Scientist: How does a nanobody grip a site made mostly of beta strands, where nonpolar side chains lie among acidic ones and backbone groups need hydrogen-bond partners? The target is a secretion system C-terminal sorting domain-containing protein from Prevotellaceae, possibly just one domain of it.

Target sequence: MRMPSATQVAADYEDRVVTVGISRYTGNVQVYVYDANGIVVGYTVSSISGSGTVTLDTSNLPQGDYTLCIILDNATYSGEFLI

Starting nanobody: QVQLVESGGGLVQAGGSLRLSCAVSGRTRNLVLVGWFRQAPGKEREFVAGILLRSGRTYVADSAKGRFTISRDNAKNSVYLQMDSLKPEDTALYYCAAGGIFFGSLVGIPEQYSYWGQGTQVTVSS

Folding the sequences together gives this model.
């Protein structure tokens, strides 16, 4: 059985949009997208109180491999996706 | 606009084997991850195994290690779960799920997966 009291982060990519969902968290969220060469090609920052969603539009990015980095006040997540 | 259709479930005696299939269709270019989850009555949905579609790297839950193998077929846009040495405790509705981003530490979290199939029943008799 999973304890629901911890911060939960989930992210997905579909239809040219990265969507990050965060729950049980209050603070800033920075979202970076890096291309295959490690160059930042997308960035957004939001504040979340309790739970929230952050989106980042990728309509102008070419097909390829990308890395998503999600930075919370005291945790960082790195994930891979394909445009 | 991604559809997942599971097949291959059924009734099998303990110690037997089944192979589940997940046919993935629609707008699949951006999918990076397919996972199998299962849910027994009265229990929460549980991660079973996952596979990265490009590299073929696999992740298998401890309860299934050594018994279940996940694989994929590039030509058929399909993912398979080979289940060997089945036990009554493996009885569950098995779901295929797909996602567009892979976080290694989060592979077992259902919220990572945007698309879900309807499930295929596996029943293991003693």
């Amino acid at each position: 059985m999973r304890m629901p009291s911890a911060t939960q982060v989930a992210a997905d990519y579909e239809d040219r949009v990265v969507t990050v969902g965060i729950s049980r968290y209050t603070g800033n969220v920075q979202v970076y997208v890096y291309d295959a060469n490690g160059i930042v090609v997308g960035y957004t920052v939001s504040s979340i109180s309790g739970s929230g969603t952050v989106t980042l539009d990728t309509s102008n990015l070419p097909q390829g491999d990308y890395t998503l980095c999600i930075i919370l006040d005291n945790a960082t997540y790195s994930g891979e996706f394909l445009i | 606009q991604v559809q997942l259709v599971e097949s291959g479930g059924g009734l099998v005696q303990a110690g037997g084997s089944l192979r589940l299939s997940c046919a993935v269709s629609g707008r699949t270019r951006n999918l990076v991850l397919v996972g199998w989850f299962r849910q027994a009555p009265g229990k929460e949905r549980e991660f079973v195994a996952g596979i990265l579609l490009r590299s073929g790297r696999t992740y298998v839950a401890d309860s299934a290690k050594g018994r279940f193998t996940i694989s994929r077929d590039n030509a058929k846009n399909s993912v398979y779960l080979q289940m060997d040495s089945l036990k009554p405790e493996d009885t569950a509705l098995y779901y295929c799920a797909a996602g567009g981003i892979f976080f290694g530490s989060l592979v077992g979290i259902p919220e990572q997966y945007s698309y879900w199939g309807q499930g295929t029943q596996v029943t293991v008799s003693s």

Colleague: The structures are computed, and every verdict on binding is a prediction from a modelled interface, not a measurement. Numbering runs sequentially along each chain. The binder's CDR3 loop lies against the strands, while its Arg27 in CDR1 and Arg54 in CDR2 form salt bridges with target Asp15 and Asp65. Each mutant is made from, and compared with, the incumbent, meaning the best design so far.

Scientist: What does F103W, in CDR3, do to binding?

Colleague: It weakens predicted binding. Binder Phe103 nestles against target Ala11, Leu68, Ile70, Tyr77, Ser78 and Gly79. Tryptophan may be too bulky for this largely nonpolar patch, though the mutant cannot be placed reliably.

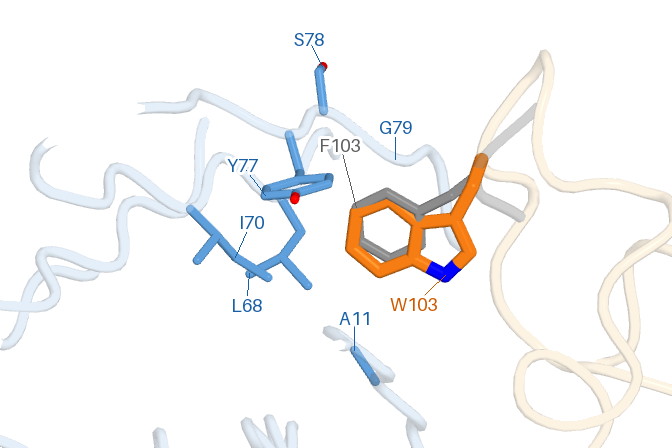
F103W beside target Ala11, Leu68, Ile70 and Tyr77, with the old side chain gray, the new one orange and target residues blue. In every panel, a dashed line is a polar contact in that particular model; only those that persist from model to model count as bonds in the text.

Scientist: After N30I, in CDR1, does the binder attach better?

Colleague: No, it is predicted to attach less well. Binder Asn30 touches target Tyr13 and hydrogen-bonds to the backbone of target Leu82. An isoleucine side chain cannot make that bond, a plausible cause, although the mutant's binding geometry is uncertain.

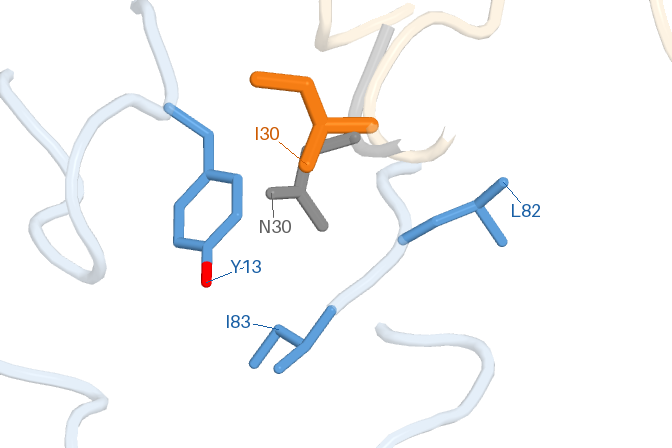
N30I with target Tyr13, Leu82 and Ile83.

Scientist: True or false: the CDR3 mutant I109V would outperform the incumbent.

Colleague: False, they roughly tie in the prediction. Binder Ile109 only grazes target Gln8, and the shorter valine makes no lasting contact, so there seems little to lose. The starting design stays.

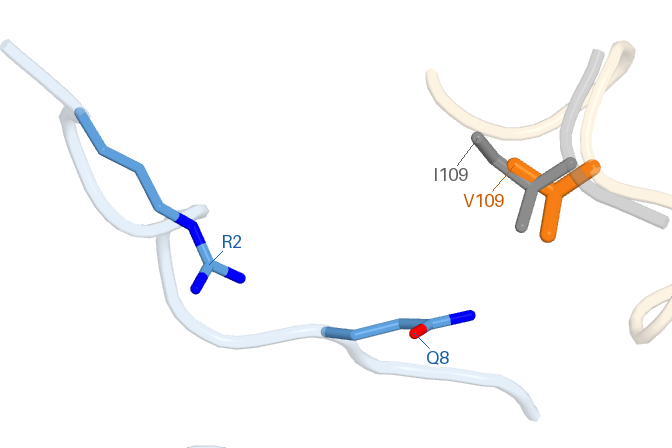
I109V with target Arg2 and Gln8.

Scientist: Does G104E strengthen or weaken the complex?

Colleague: It strengthens the modelled complex and is carried forward. Neither glycine nor glutamate at this CDR3 position keeps contact with the target, so the contacts don't explain the gain.

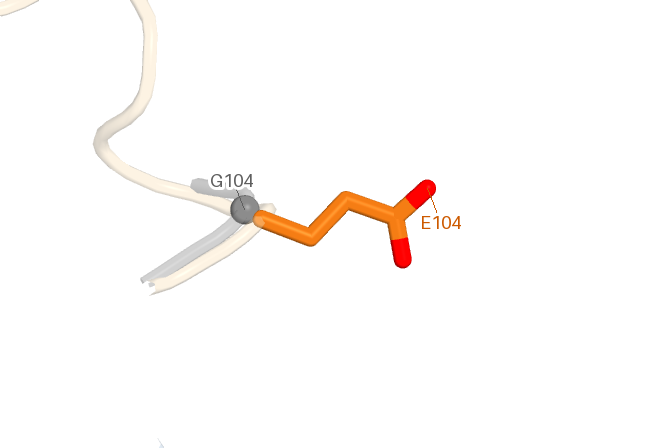
G104E, with no target residue near enough to draw.

Scientist: Does I101L, also in CDR3, favour binding or disfavour it?

Colleague: It strongly disfavours predicted binding. Binder Ile101 fits against target Ala11, Asp12, Tyr13, Gly79 and Phe81. Leucine keeps most of these but trades Gly79 for Leu68. Since the two side chains are similarly greasy, the fit probably depends on where the chain branches.

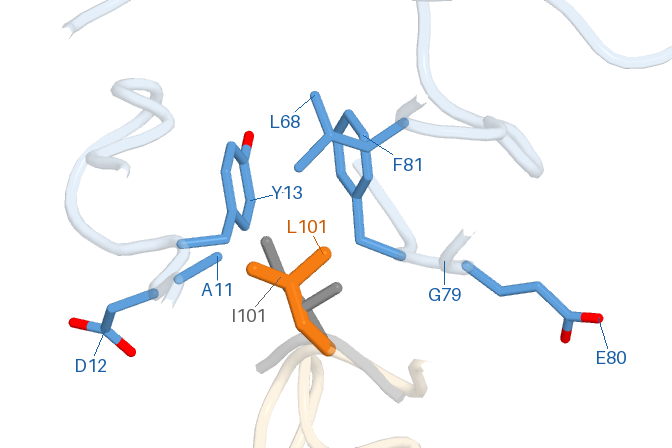
I101L among target Ala11, Asp12, Tyr13, Leu68, Gly79 and Phe81.

Scientist: Could G99A boost affinity?

Colleague: Yes, the predicted gain is large, and this mutant becomes the incumbent. Binder Gly99 in CDR3 brushes target Asp12, while alanine has no persistent contact. Alanine allows fewer backbone conformations and may steady the loop, but the contacts themselves offer no explanation.

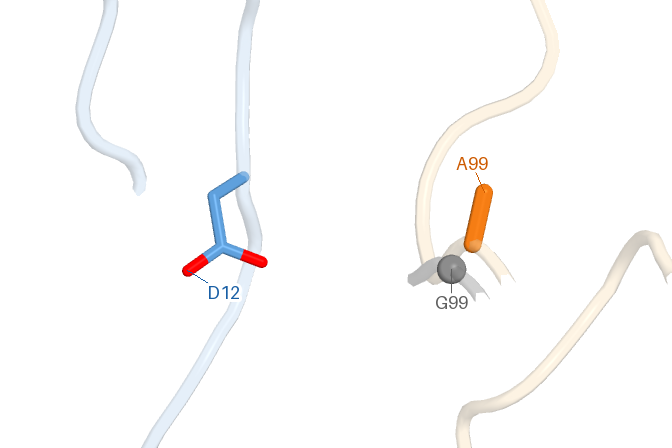
G99A with target Asp12.

Scientist: What does L106I do to binding?

Colleague: It greatly weakens computed binding. Binder Leu106 in CDR3 rests on target Tyr77, whereas isoleucine merely skims target Val9. Branching nearer the backbone may keep it from reaching the tyrosine. A backbone hydrogen bond gained between binder Gly100 and target Asp12 doesn't compensate.

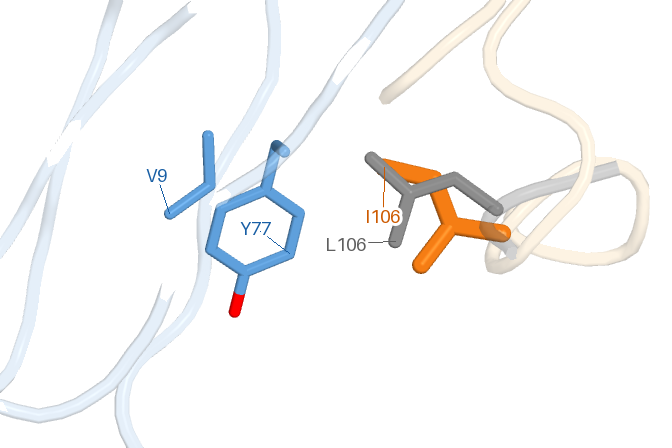
L106I with target Val9 and Tyr77.

Scientist: And with L106E, does the binder attach better?

Colleague: No, it is expected to attach far less well. Glutamate makes only glancing contact with target Val9 and Tyr77. A carboxylate is a poor substitute for leucine's nonpolar tip, and both replacements suggest that packing against this tyrosine matters.

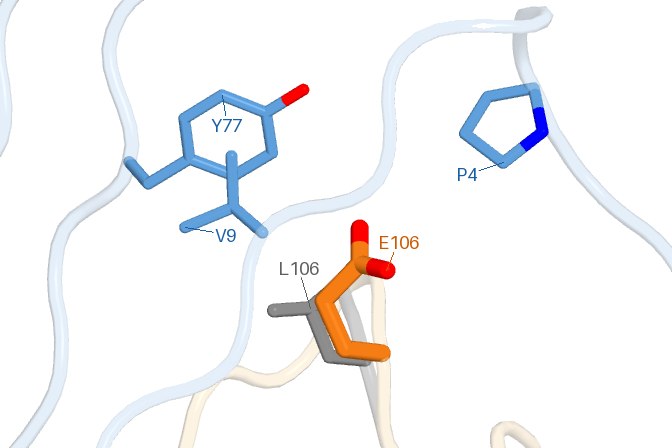
L106E with target Pro4, Val9 and Tyr77.

Scientist: True or false: V32I, in CDR1, would beat the incumbent.

Colleague: False, predicted binding is about level, so valine stays. In the incumbent, binder Val32 leans on target Leu82. Isoleucine meets target Glu80 instead, and binder Ile101 picks up target Leu68. The extra carbon seems tolerated, without net benefit.

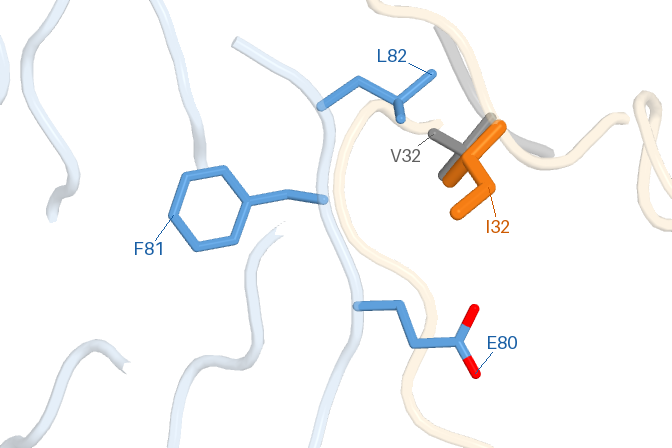
V32I with target Glu80, Phe81 and Leu82.

Scientist: Does E111D strengthen or weaken the complex?

Colleague: It weakens it, by prediction. Binder Glu111 in CDR3 lies against target Gln8 and hydrogen-bonds to it, while aspartate just brushes target Ala10. The charge is unchanged, so the likely cost is reach, aspartate being one methylene shorter.

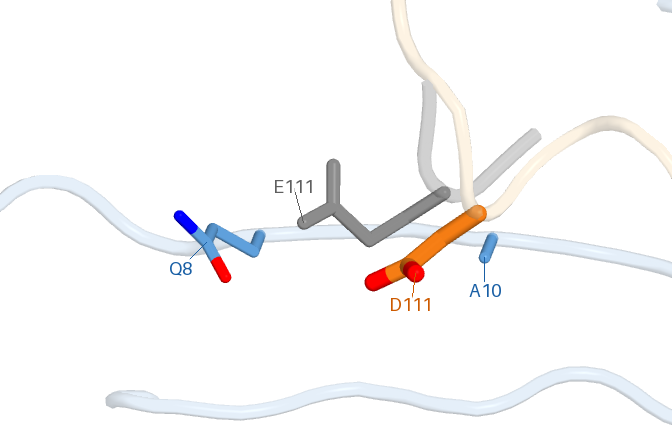
E111D with target Gln8 and Ala10.

Scientist: Does F102G favour binding or disfavour it?

Colleague: It heavily disfavours modelled binding. Binder Phe102 in CDR3 makes a backbone-to-backbone hydrogen bond with target Glu80. Glycine keeps it, and binder Ile101 and Phe103 even gain contact with target Leu68, so the contacts don't account for the loss. Perhaps swapping a large ring for flexible glycine loosens the loop.

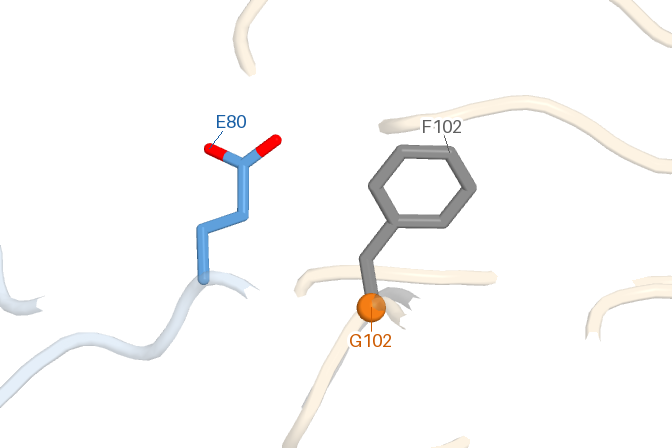
F102G with target Glu80.

Scientist: Could V32H boost affinity?

Colleague: No, predicted affinity falls sharply. Histidine exchanges valine's contact with target Leu82 for Glu80, and binder Phe103 gains target Leu68. Isoleucine makes the same exchange harmlessly, so the trouble may be the shape or polarity of histidine's ring.

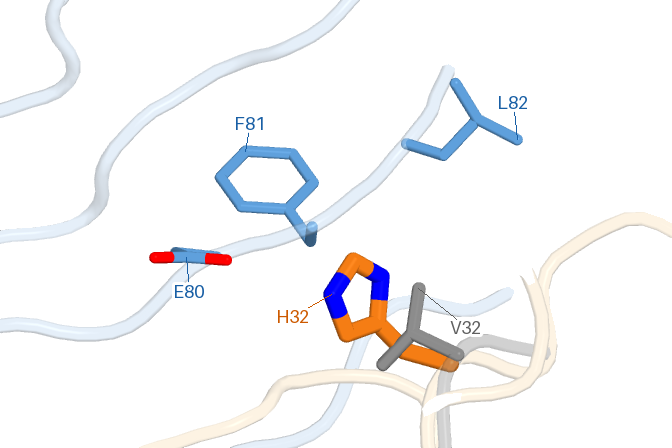
V32H with target Glu80, Phe81 and Leu82.

Scientist: What does G100R, in CDR3, do to binding?

Colleague: Nothing notable; predicted binding holds steady and the incumbent stays. Binder Gly100 lightly touches target Tyr13, Glu80 and Phe81. Arginine lies against that tyrosine and hydrogen-bonds to its backbone, while binder Ile101 gains target Leu68. However, binder Asn30 loses the tyrosine, and binder Gln112 loses its bond to the backbone of target Ala11. The gains and losses may cancel.

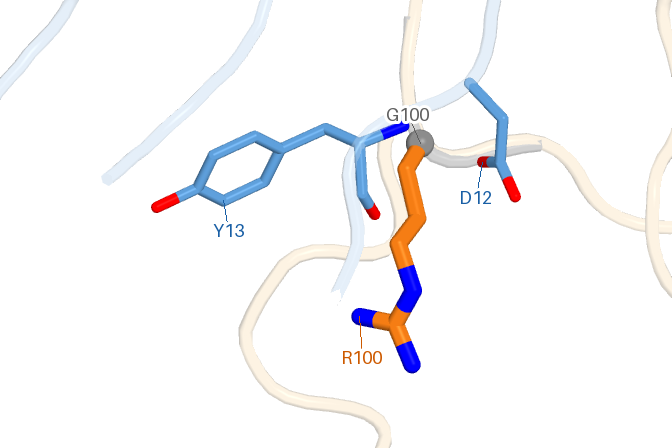
G100R with target Asp12 and Tyr13.

Scientist: Does the binder attach better after I101W?

Colleague: No, far less well in the prediction. Isoleucine sits among target Ala11, Asp12, Tyr13, Gly79 and Phe81, but no dependable arrangement emerges with tryptophan. Taken with the leucine result, this suggests a space selective for both size and shape.

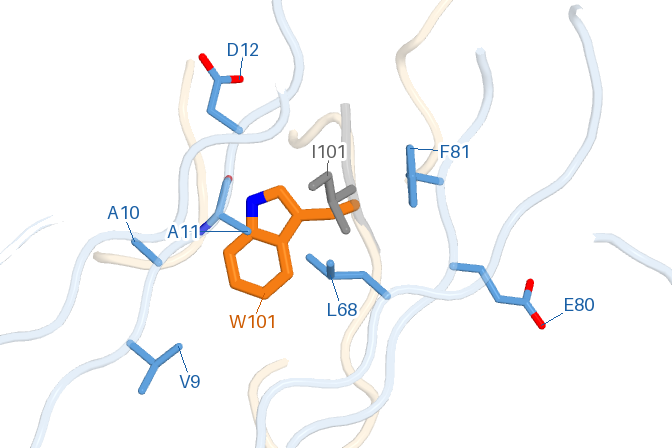
I101W with target Val9, Ala10, Ala11, Asp12, Leu68, Glu80 and Phe81.

Scientist: True or false: G100F would outperform the incumbent.

Colleague: True, it is predicted to bind better, and it takes over. Phenylalanine packs against target Tyr13, which glycine scarcely reaches. As with arginine, binder Ile101 gains target Leu68 and binder Asn30 loses the tyrosine, but here binder Gln112 keeps its hydrogen bond. Aromatic packing with that bond intact may make the difference.

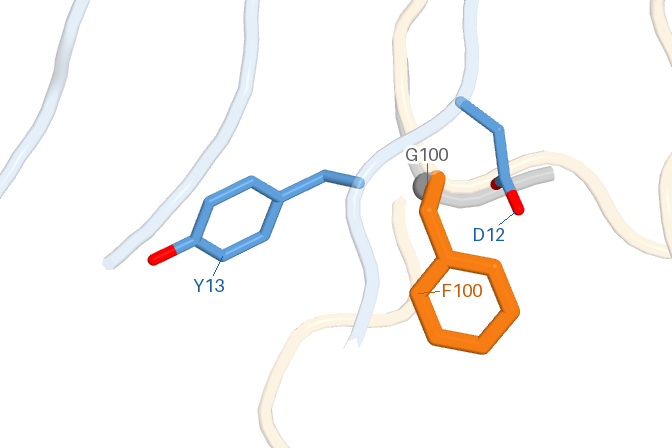
G100F with target Asp12 and Tyr13.

Scientist: Does V32W strengthen or weaken the complex?

Colleague: It weakens the computed complex. Tryptophan contacts target Glu80 and Phe81 in place of Leu82. Binder Arg27 loses its salt bridge to target Asp15, and binder Gln112 shifts its hydrogen bond from the backbone of target Ala11 to that of Val9. The bulky ring may nudge the binder out of position.

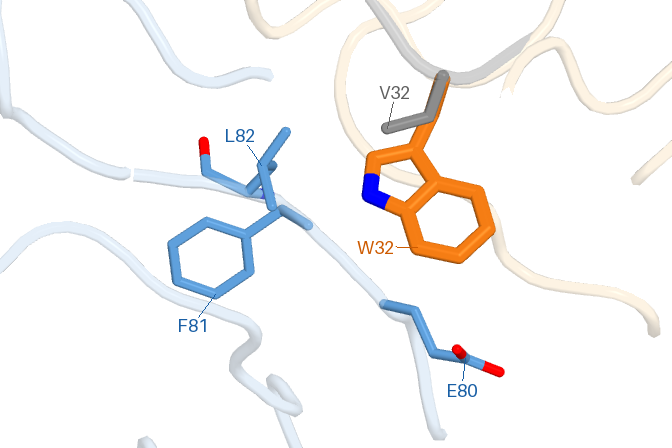
V32W with target Glu80, Phe81 and Leu82.

Scientist: Which design is best overall?

Colleague: The one carrying G104E, G99A and G100F. It is predicted to bind far better than the start, and its interface is modelled with confidence.

Final sequence: QVQLVESGGGLVQAGGSLRLSCAVSGRTRNLVLVGWFRQAPGKEREFVAGILLRSGRTYVADSAKGRFTISRDNAKNSVYLQMDSLKPEDTALYYCAAAFIFFESLVGIPEQYSYWGQGTQVTVSS

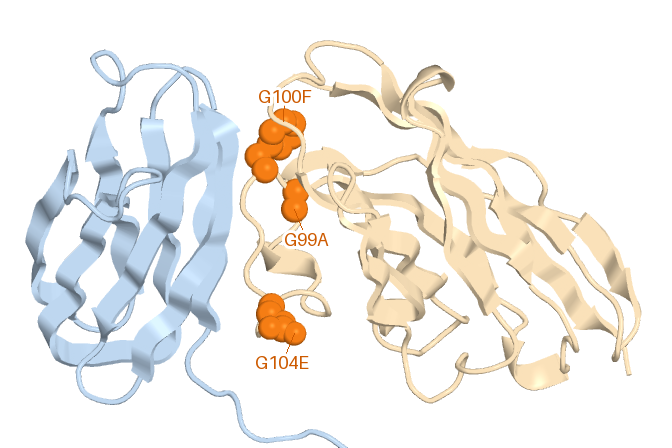
The whole final complex, with the target pale blue, the binder pale orange and side chains that differ from the start as orange spheres.

Scientist: So what does this target want from a binder?

Colleague: The predictions favour a precisely shaped, nonpolar CDR3: beta-branched Ile101 against target Tyr13 and Phe81, Phe103 on the patch around target Ile70, and Leu106 on target Tyr77. They also favour phenylalanine at binder position 100, beside target Tyr13, and at 102, whose backbone pairs with target Glu80. Binder Ala99 and Glu104 help without steady contact, possibly through loop shape.

Around that core, they favour polar Asn30 in the binder for the backbone of target Leu82, the reach of Glu111 toward target Gln8, and valine or isoleucine at binder position 32. The salt bridges from binder Arg27 and Arg54 persist, though no mutation isolates their worth. The changes to avoid in the binder, on these predictions, are rings at 32, isoleucine at 30, tryptophan at 101 or 103, glycine at 102, glutamate at 106 and a shorter acid at 111. Even swapping leucine and isoleucine at 101 or 106 carries a large predicted cost.